# Mutating an antibody Fv against the Act acyl carrier protein

The target was the Act minimal PKS acyl carrier protein from Actinomycetes: MNTTMTIDELREILVACAGGGDDEDGLRGDISDVTFEELGYDSLALIETAARLRLDHDVVVPDEEIAQLRTPRDLLDRINSQIGV

The starting Fv, with heavy chain (HC) and light chain (LC) each numbered sequentially, was: VH: EVQLQQSGAELARPGASVKLSCKASGYTFTYYGMQWVKQRPGQGLEWIGAINPETGKTRYIQNFKGKATLTADKSSSTAYMQLSSLASEDSAVYYCARIEYKGDIFKNLYWGQGTSVTVSS VL: DIVMTQSPASLSMAIGEKVTIRCITSTDIESKLNWYQQKPGEPPKLLISENGIRQPGVPSRFSSSGYGTDFVFTIENMLSEDVADYYCLQTYDLPWTFGGGTKLEIK

The predicted pose of the binder on its target:
């Protein structure tokens, strides 16, 4: 799908951004509604996630906005409501 | 209470250009892609293209490349479509529509009221 | 581009009858098919989104089924307020494409 990102794809991006201490345990299962705070992602980790989205996926979520998102579902909604051109 | 207010009807001659507007309210304009759809009288719906209001990036169906130009103005929360080199087949109602996803599932398009363009020879 | 073949192009039905509209896609679109209703002078209104999900406020007499390339839209017990044009829309891949539409009338 060239217009939407899945939760699994977002998980891979979050893992790459090293937000938690143990990626294998912290990001398994359904993380959609777990808060980023509970997942171990602080504002800096989310800003790094925004940078990776922009550079590798051509998706723009401004740093101020991504830092205010609470859950991976909120981020995914924000990503997929853009046109991924 | 998403609202898309489109500009008024256009009457144009062949070969001219028109620029249609779609003013958004009730949501953060830059968060959602804006689609444009054509409907000729008594005929079906045809997707023209879309714009990302945050980045200004666009995508068009092949038939509308060179015909339609999409732009967006963040400061006025307004999307625009310019149609160039007008011909009789461009006579149609044109809709803007805002996309919404929940997760990776398409949820809806929120439509403007449409703008009628009439090209008379 | 994904070609959407919608049938029939027009349909006349009596009140209380079952309406069936089909949409056939040129490629597998999984369940990413949507159904819109359009009344004269109005923009299209989404009735059923991907995965056959009925939108809030849409009566249960409207439904959709299908997966892959063959989709069916059904109105049980047609009412006069159901007179409209109906369109399928695939949201699997860009460009998004609509079916040709079905004009539904009262017999």
């Amino acid at each position: 799908m060239n217009t939407t990102m899945t939760i699994d794809e977002l998980r891979e991006i979050l893992v790459a951004c090293a937000g938690g201490g143990d990626d294998e345990d912290g990001l398994r299962g359904d993380i959609s509604d777990v808060t980023f705070e509970e997942l171990g992602y602080d504002s800096l980790a989310l800003i790094e996630t925004a940078a990776r989205l922009r550079l590798d996926h051509d998706v723009v979520v401004p740093d101020e906005e991504i830092a205010q998102l609470r859950t991976p579902r909120d981020l995914l909604d924000r990503i997929n409501s853009q046109i991924g051109v | 209470e998403v609202q898309l207010q489109q500009s008024g009807a256009e009457l144009a001659r062949p070969g001219a250009s028109v620029k249609l507007s779609c003013k958004a309210s009730g949501y953060t304009f830059t968060y959602y892609g804006m689609q444009w759809v054509k409907q000729r009288p008594g005929q079906g719906l045809e997707w023209i293209g879309a714009i990302n209001p945050e980045t200004g990036k666009t995508r068009y169906i092949q038939n509308f490349k060179g015909k339609a130009t999409l732009t967006a103005d963040k400061s006025s929360s307004t999307a625009y479509m310019q149609l160039s080199s007008l011909a009789s087949e461009d006579s149609a109602v044109y809709y803007c529509a805002r996309i919404e996803y929940k997760g990776d599932i398409f949820k809806n398009l929120y439509w403007g009221q449409g703008t009628s363009v009439t090209v008379s020879s | 581009d994904i070609v959407m073949t919608q049938s029939p192009a027009s349909l006349s039905m009596a009140i209380g009858e079952k309406v069936t509209i089909r949409c056939i896609t040129s490629t597998d679109i999984e369940s990413k098919l949507n159904w819109y209703q359009q009344k004269p002078g109005e923009p299209p209104k989404l009735l059923i989104s991907e995965n056959g999900i009925r939108q809030p406020g849409v009566p249960s007499r409207f439904s959709s089924s299908g997966y892959g390339t063959d989709f069916v839209f059904t109105i049980e017990n047609m009412l006069s307020e159901d007179v409209a044009d109906y369109y399928c829309l695939q949201t699997y891949d860009l460009p998004w494409t609509f079916g040709g539409g079905t004009k539904l009338e009262i017999k």

All structures and binding outcomes here were predicted by computation, and none was measured.

## 1. HC Y101E

HC Y101, in CDR-H3, packed against target T4 and N80, and its backbone hydrogen-bonded to S81. With glutamate there, the design was predicted to bind far worse than the parent, the best design so far, and had no reliable pose. Losing the ring's broad packing surface probably hurt, as may adding negative charge near an acidic target.

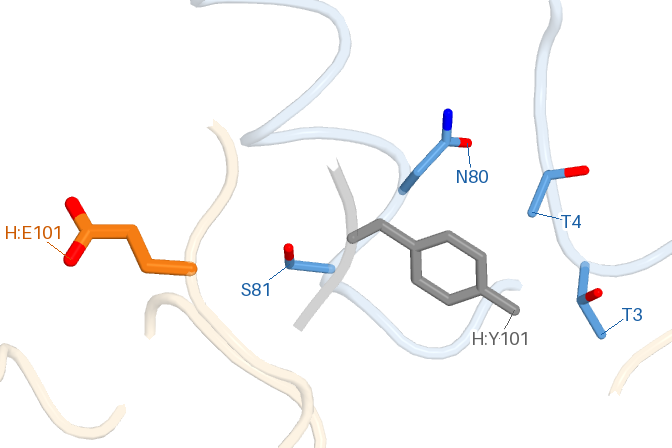
HC Y101E beside target T4, N80 and S81, with the old side chain gray, the new one orange and target residues blue. Here and below, any dashes link polar atoms that lie close in one sampled model; the text counts only contacts that most of the models share.

## 2. HC K57M + E100H

HC K57, in CDR-H2, formed a salt bridge with target D58 and packed against it and V85, while HC E100 only grazed target S81. Predicted binding fell sharply, and the complex could not be modelled with confidence. Methionine cannot form that salt bridge, but the histidine may share the blame.

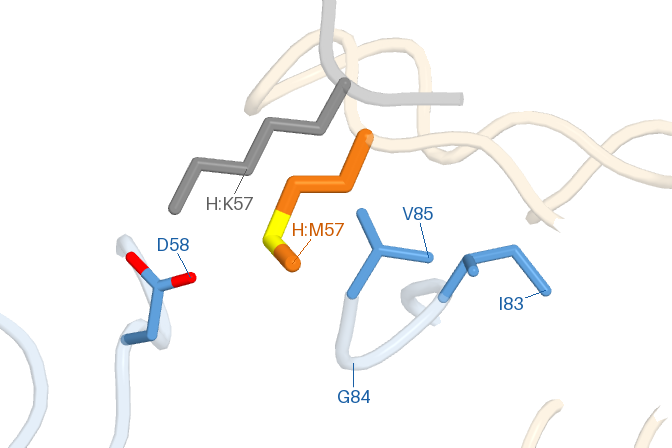
HC K57M near target D58, G84 and V85.

## 3. HC E100M + Y101R + LC K32F

HC E100 brushed target S81, HC Y101 lay against target T4 and N80, and LC K32, in CDR-L1, had no lasting contact. This design was predicted to bind much worse, with no dependable pose. Removing the tyrosine was the likeliest cause, though it was not isolated.

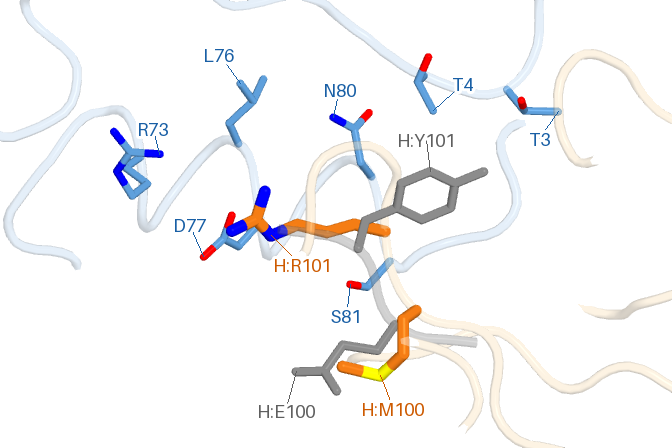
HC E100M + Y101R near target T4, D77, N80 and S81.

## 4. HC G33F + D104G

HC G33, in CDR-H1, made a backbone-to-backbone hydrogen bond with target S81. HC D104, in CDR-H3, lightly touched target T4, M5, T6, L76 and N80. The pair was predicted to bind far worse and left the pose uncertain. A phenyl ring may have crowded the close backbone approach, or the new glycine may have loosened CDR-H3.

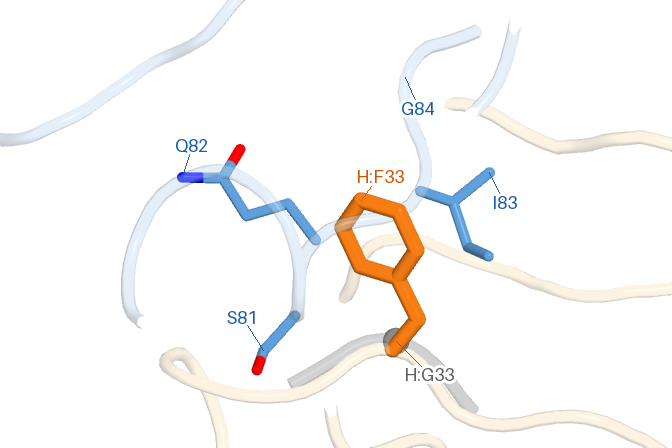
HC G33F beside target S81, Q82, I83 and G84.

## 5. HC N52D

HC N52, in CDR-H2, hydrogen-bonded to target Q82. The aspartate design was predicted to bind worse, and no trustworthy pose emerged. Aspartate has nearly the same shape as asparagine, so the added charge or the missing amide donor probably mattered.

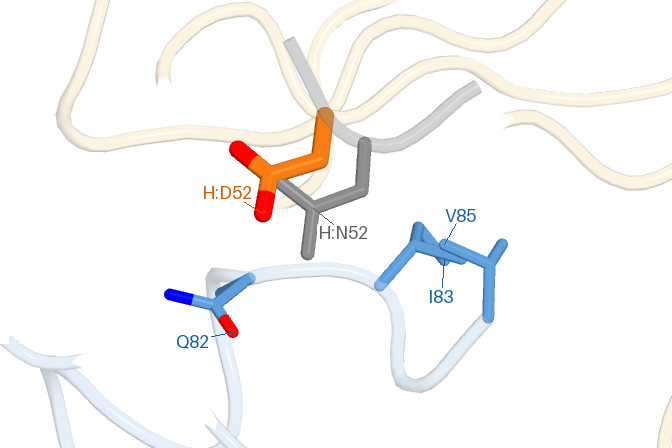
HC N52D beside target Q82, I83 and V85.

## 6. HC G33N + G103H

Both glycines bonded through their backbones, HC G33 to target S81 and HC G103 to target D77 and N80. The design was predicted to bind about as well as the parent, which was retained.

Those backbone bonds survived. HC N33 added hydrogen bonds to the backbone of target Q82 and I83 and packed against Q82 and V85. HC H103 hydrogen-bonded to target R73 and packed against it and L76. Elsewhere, the HC D104 backbone gained a bond to target T4, and HC K57 stopped packing against target D58. The extra contacts brought no net benefit, perhaps because burying polar groups offset them.

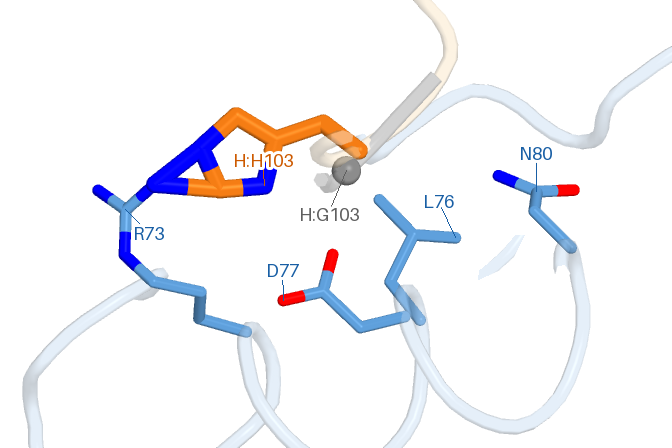
HC G103H beside target R73, L76, D77 and N80.

## 7. HC N52Y + LC K32Y

HC N52 supplied the hydrogen bond to target Q82, whereas LC K32 had no steady partner. Two tyrosines gave far worse predicted binding and no settled pose. A bulky ring in place of the small amide was a plausible cause, but the LC mutation could not be excluded.

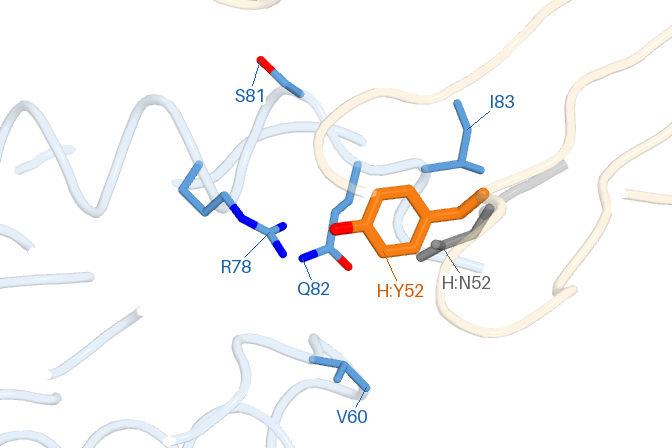
HC N52Y near target V60, S81, Q82 and I83.

## 8. HC Y101K

Lysine replaced the HC tyrosine that packed against target T4 and N80. It was predicted to bind far worse and could not be placed reliably. Since both charges had now fared badly as single mutations, the position seemed to need the aromatic side chain itself.

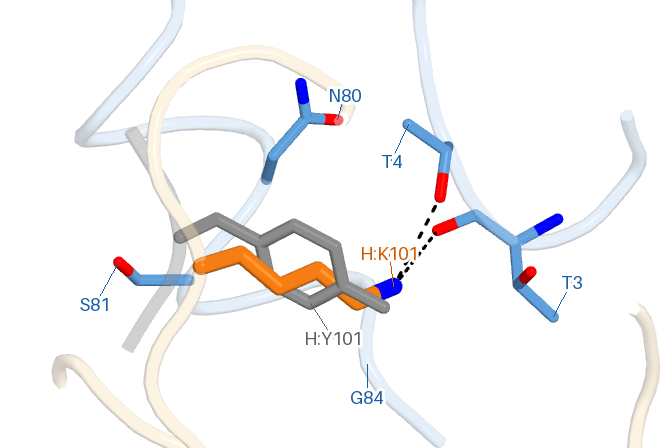
HC Y101K near target T4, N80 and S81.

## 9. HC K102R

HC K102, in CDR-H3, made only glancing contact with target D77. With arginine, the design was predicted to bind better and became the parent.

HC R102 formed salt bridges with target D74 and D77 and packed against R73 and D77. Its broad guanidinium group could engage both carboxylates on this helix, which apparently outweighed the nearby positive charge of target R73 and the loss of HC K57's packing against target D58.

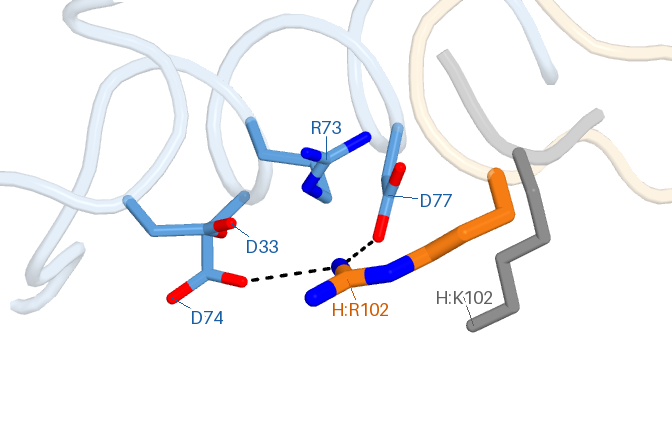
HC K102R beside target R73, D74 and D77.

## 10. HC R59A + R102N

HC R59, in CDR-H2, only skimmed target M1 and V85 in this parent, while HC R102 bridged target D74 and D77. Replacing both was predicted to weaken binding greatly, and the pose became uncertain. The short, neutral asparagine could not keep the salt bridges, although either loss of positive charge may have contributed.

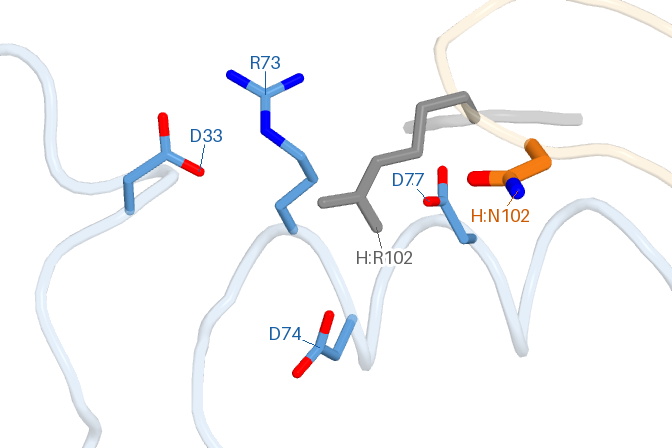
HC R102N near target R73, D74 and D77.

## 11. HC D104P

HC D104 sat loosely against target T4 through I7 and N80. The proline design was predicted to bind much worse and lacked a credible pose. Such light contacts hardly explained this. Proline restricts the backbone and removes its NH, so it may have distorted CDR-H3.

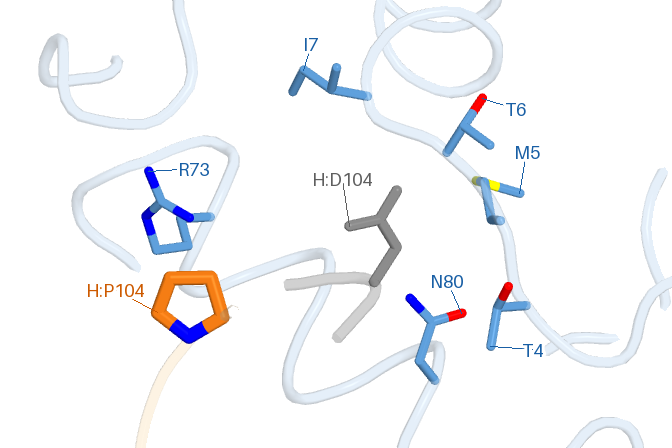
HC D104P near target T4, M5, T6, I7 and N80.

## 12. HC Y32I + I51W + G103N

HC Y32 packed against target S81, HC I51 grazed target V85, and the HC G103 backbone bonded to target D77 and N80. Together the mutations were predicted to bind far worse, with no reliable pose. Position 103 had tolerated histidine in design 6, so the lost ring at 32 or the bulk at 51 was suspect, but none was tested alone.

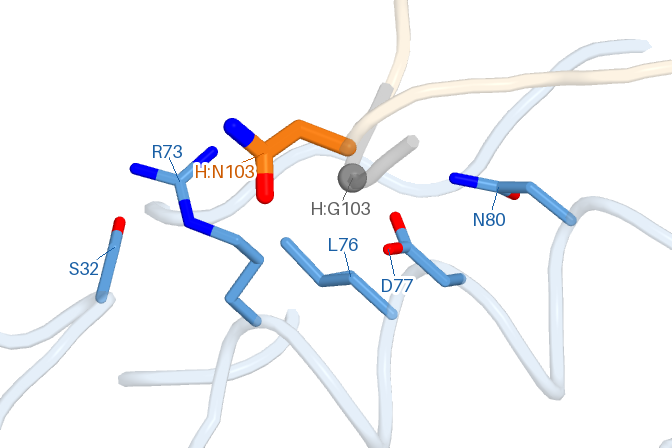
HC G103N near target R73, L76, D77 and N80.

## 13. HC G33L

Leucine replaced the HC glycine whose backbone bonded to target S81. Predicted binding was far worse, and the model did not settle on a pose. In this parent, the branched hydrophobic side chain may have fitted poorly where asparagine had found polar partners.

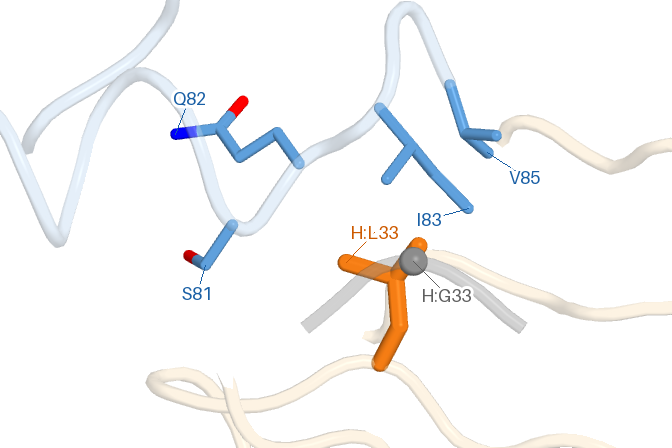
HC G33L beside target S81, Q82, I83 and V85.

## 14. HC Y32H + E54V

HC Y32 lay against target S81. HC E54, in CDR-H2, packed against target V60 but sat close to the like-charged E65. This design was predicted to bind better, and both mutations were carried forward.

HC H32 kept the contact with target S81, while HC V54 packed against target V60 and Q82. HC N52 gained a hydrogen bond to the target I83 backbone, and HC R59 now packed against target V85. Trading a repelled carboxylate for a small hydrophobic group was an attractive explanation, though the histidine's share was unknown.

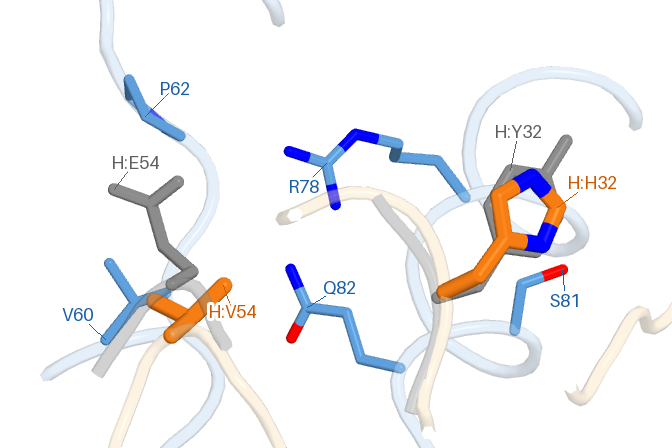
HC Y32H + E54V near target V60, P62, S81 and Q82.

## 15. HC E100S + Y101D

HC E100 had marginal contact with target S81, and HC Y101 still packed against target T4 and N80. The outcome was far worse predicted binding, without a dependable pose. This matched the other charged replacements of the tyrosine and said little about the serine.

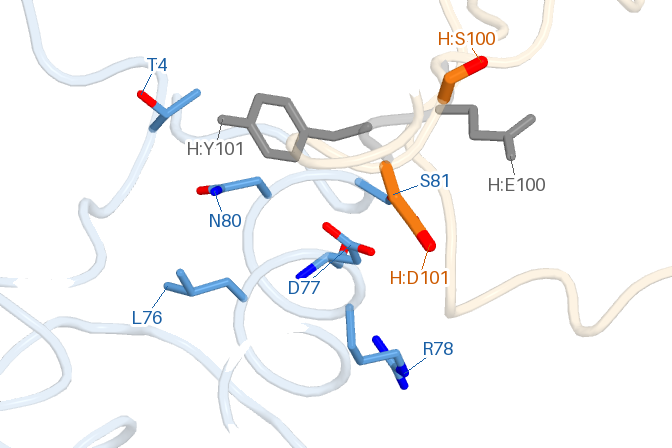
HC E100S + Y101D near target T4, D77, N80 and S81.

## 16. HC G33L + LC Y92H + L94Y

HC G33 held its backbone bond to target S81. In CDR-L3, LC Y92 packed against target M1 and LC L94 against target I83. The combination was predicted to bind better and became the parent.

The pose shifted. HC L33 gave up the backbone bond and packed against target V85, LC Y94 lay against target G84 and V85, and LC H92 had no persistent contact. New hydrogen bonds joined the HC T30 backbone to target R78, HC Y31 to target Q68, and HC R59 to the target G84 backbone. Lost were HC Y31's packing on target R78 and the two contacts that HC N52 and R59 had gained in design 14.

HC G33L had fared badly alone in design 13, so its effect depended on context. The LC mutations, the inherited HC Y32H + E54V, or both may have allowed a pose with room for leucine.

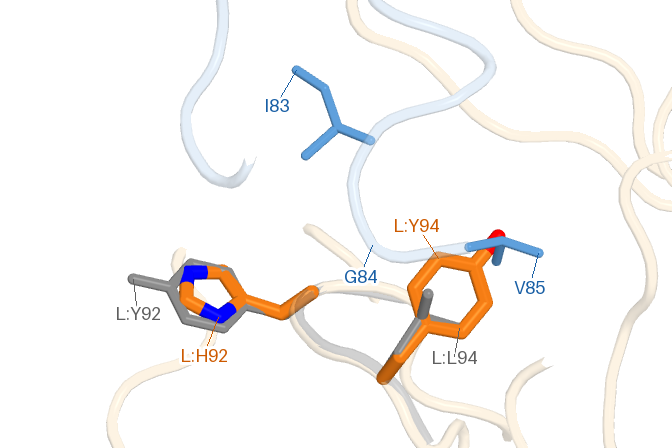
LC Y92H + L94Y near target I83, G84 and V85.

## The resulting design

Design 16 was the best overall, with a confidently modelled interface, and was predicted to bind far better than the start. It carried HC Y32H + G33L + E54V + K102R and LC Y92H + L94Y.

Its sequence was: VH: EVQLQQSGAELARPGASVKLSCKASGYTFTYHLMQWVKQRPGQGLEWIGAINPVTGKTRYIQNFKGKATLTADKSSSTAYMQLSSLASEDSAVYYCARIEYRGDIFKNLYWGQGTSVTVSS VL: DIVMTQSPASLSMAIGEKVTIRCITSTDIESKLNWYQQKPGEPPKLLISENGIRQPGVPSRFSSSGYGTDFVFTIENMLSEDVADYYCLQTHDYPWTFGGGTKLEIK

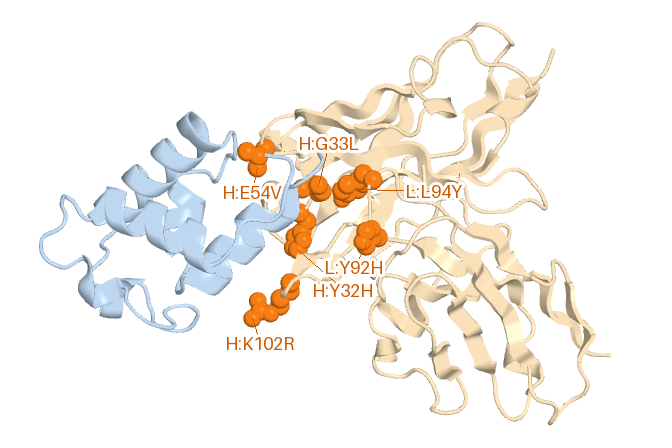
The final complex, with the target pale blue, the binder pale orange and side chains differing from the start as orange spheres.

## What the predictions favored

Along the target's last helix, the predictions favored tyrosine at HC 101, finally packed against target D77, N80 and S81, and a backbone hydrogen bond from HC 103 to target D77. Arginine beat lysine at HC 102, although its salt bridges were not among the final pose's main contacts. HC T30 and Y31 added contacts with target R78, E65 and Q68.

In CDR-H2, the favored pattern was asparagine at HC 52 for target Q82, small uncharged residues at HC 54 and 55 against target V60, lysine at HC 57 for target D58, and arginine at HC 59 for the target G84 backbone. HC L33 and LC Y94 packed around target V85, but were favored only as part of a combination.

The predictions disfavored charged replacements of HC Y101, aspartate at HC 52, proline at HC 104, and leucine at HC 33 without supporting changes. Designs that removed positive charge from HC 57, or from HC 59 and 102 together, also fared poorly, though no single mutation isolated the cause.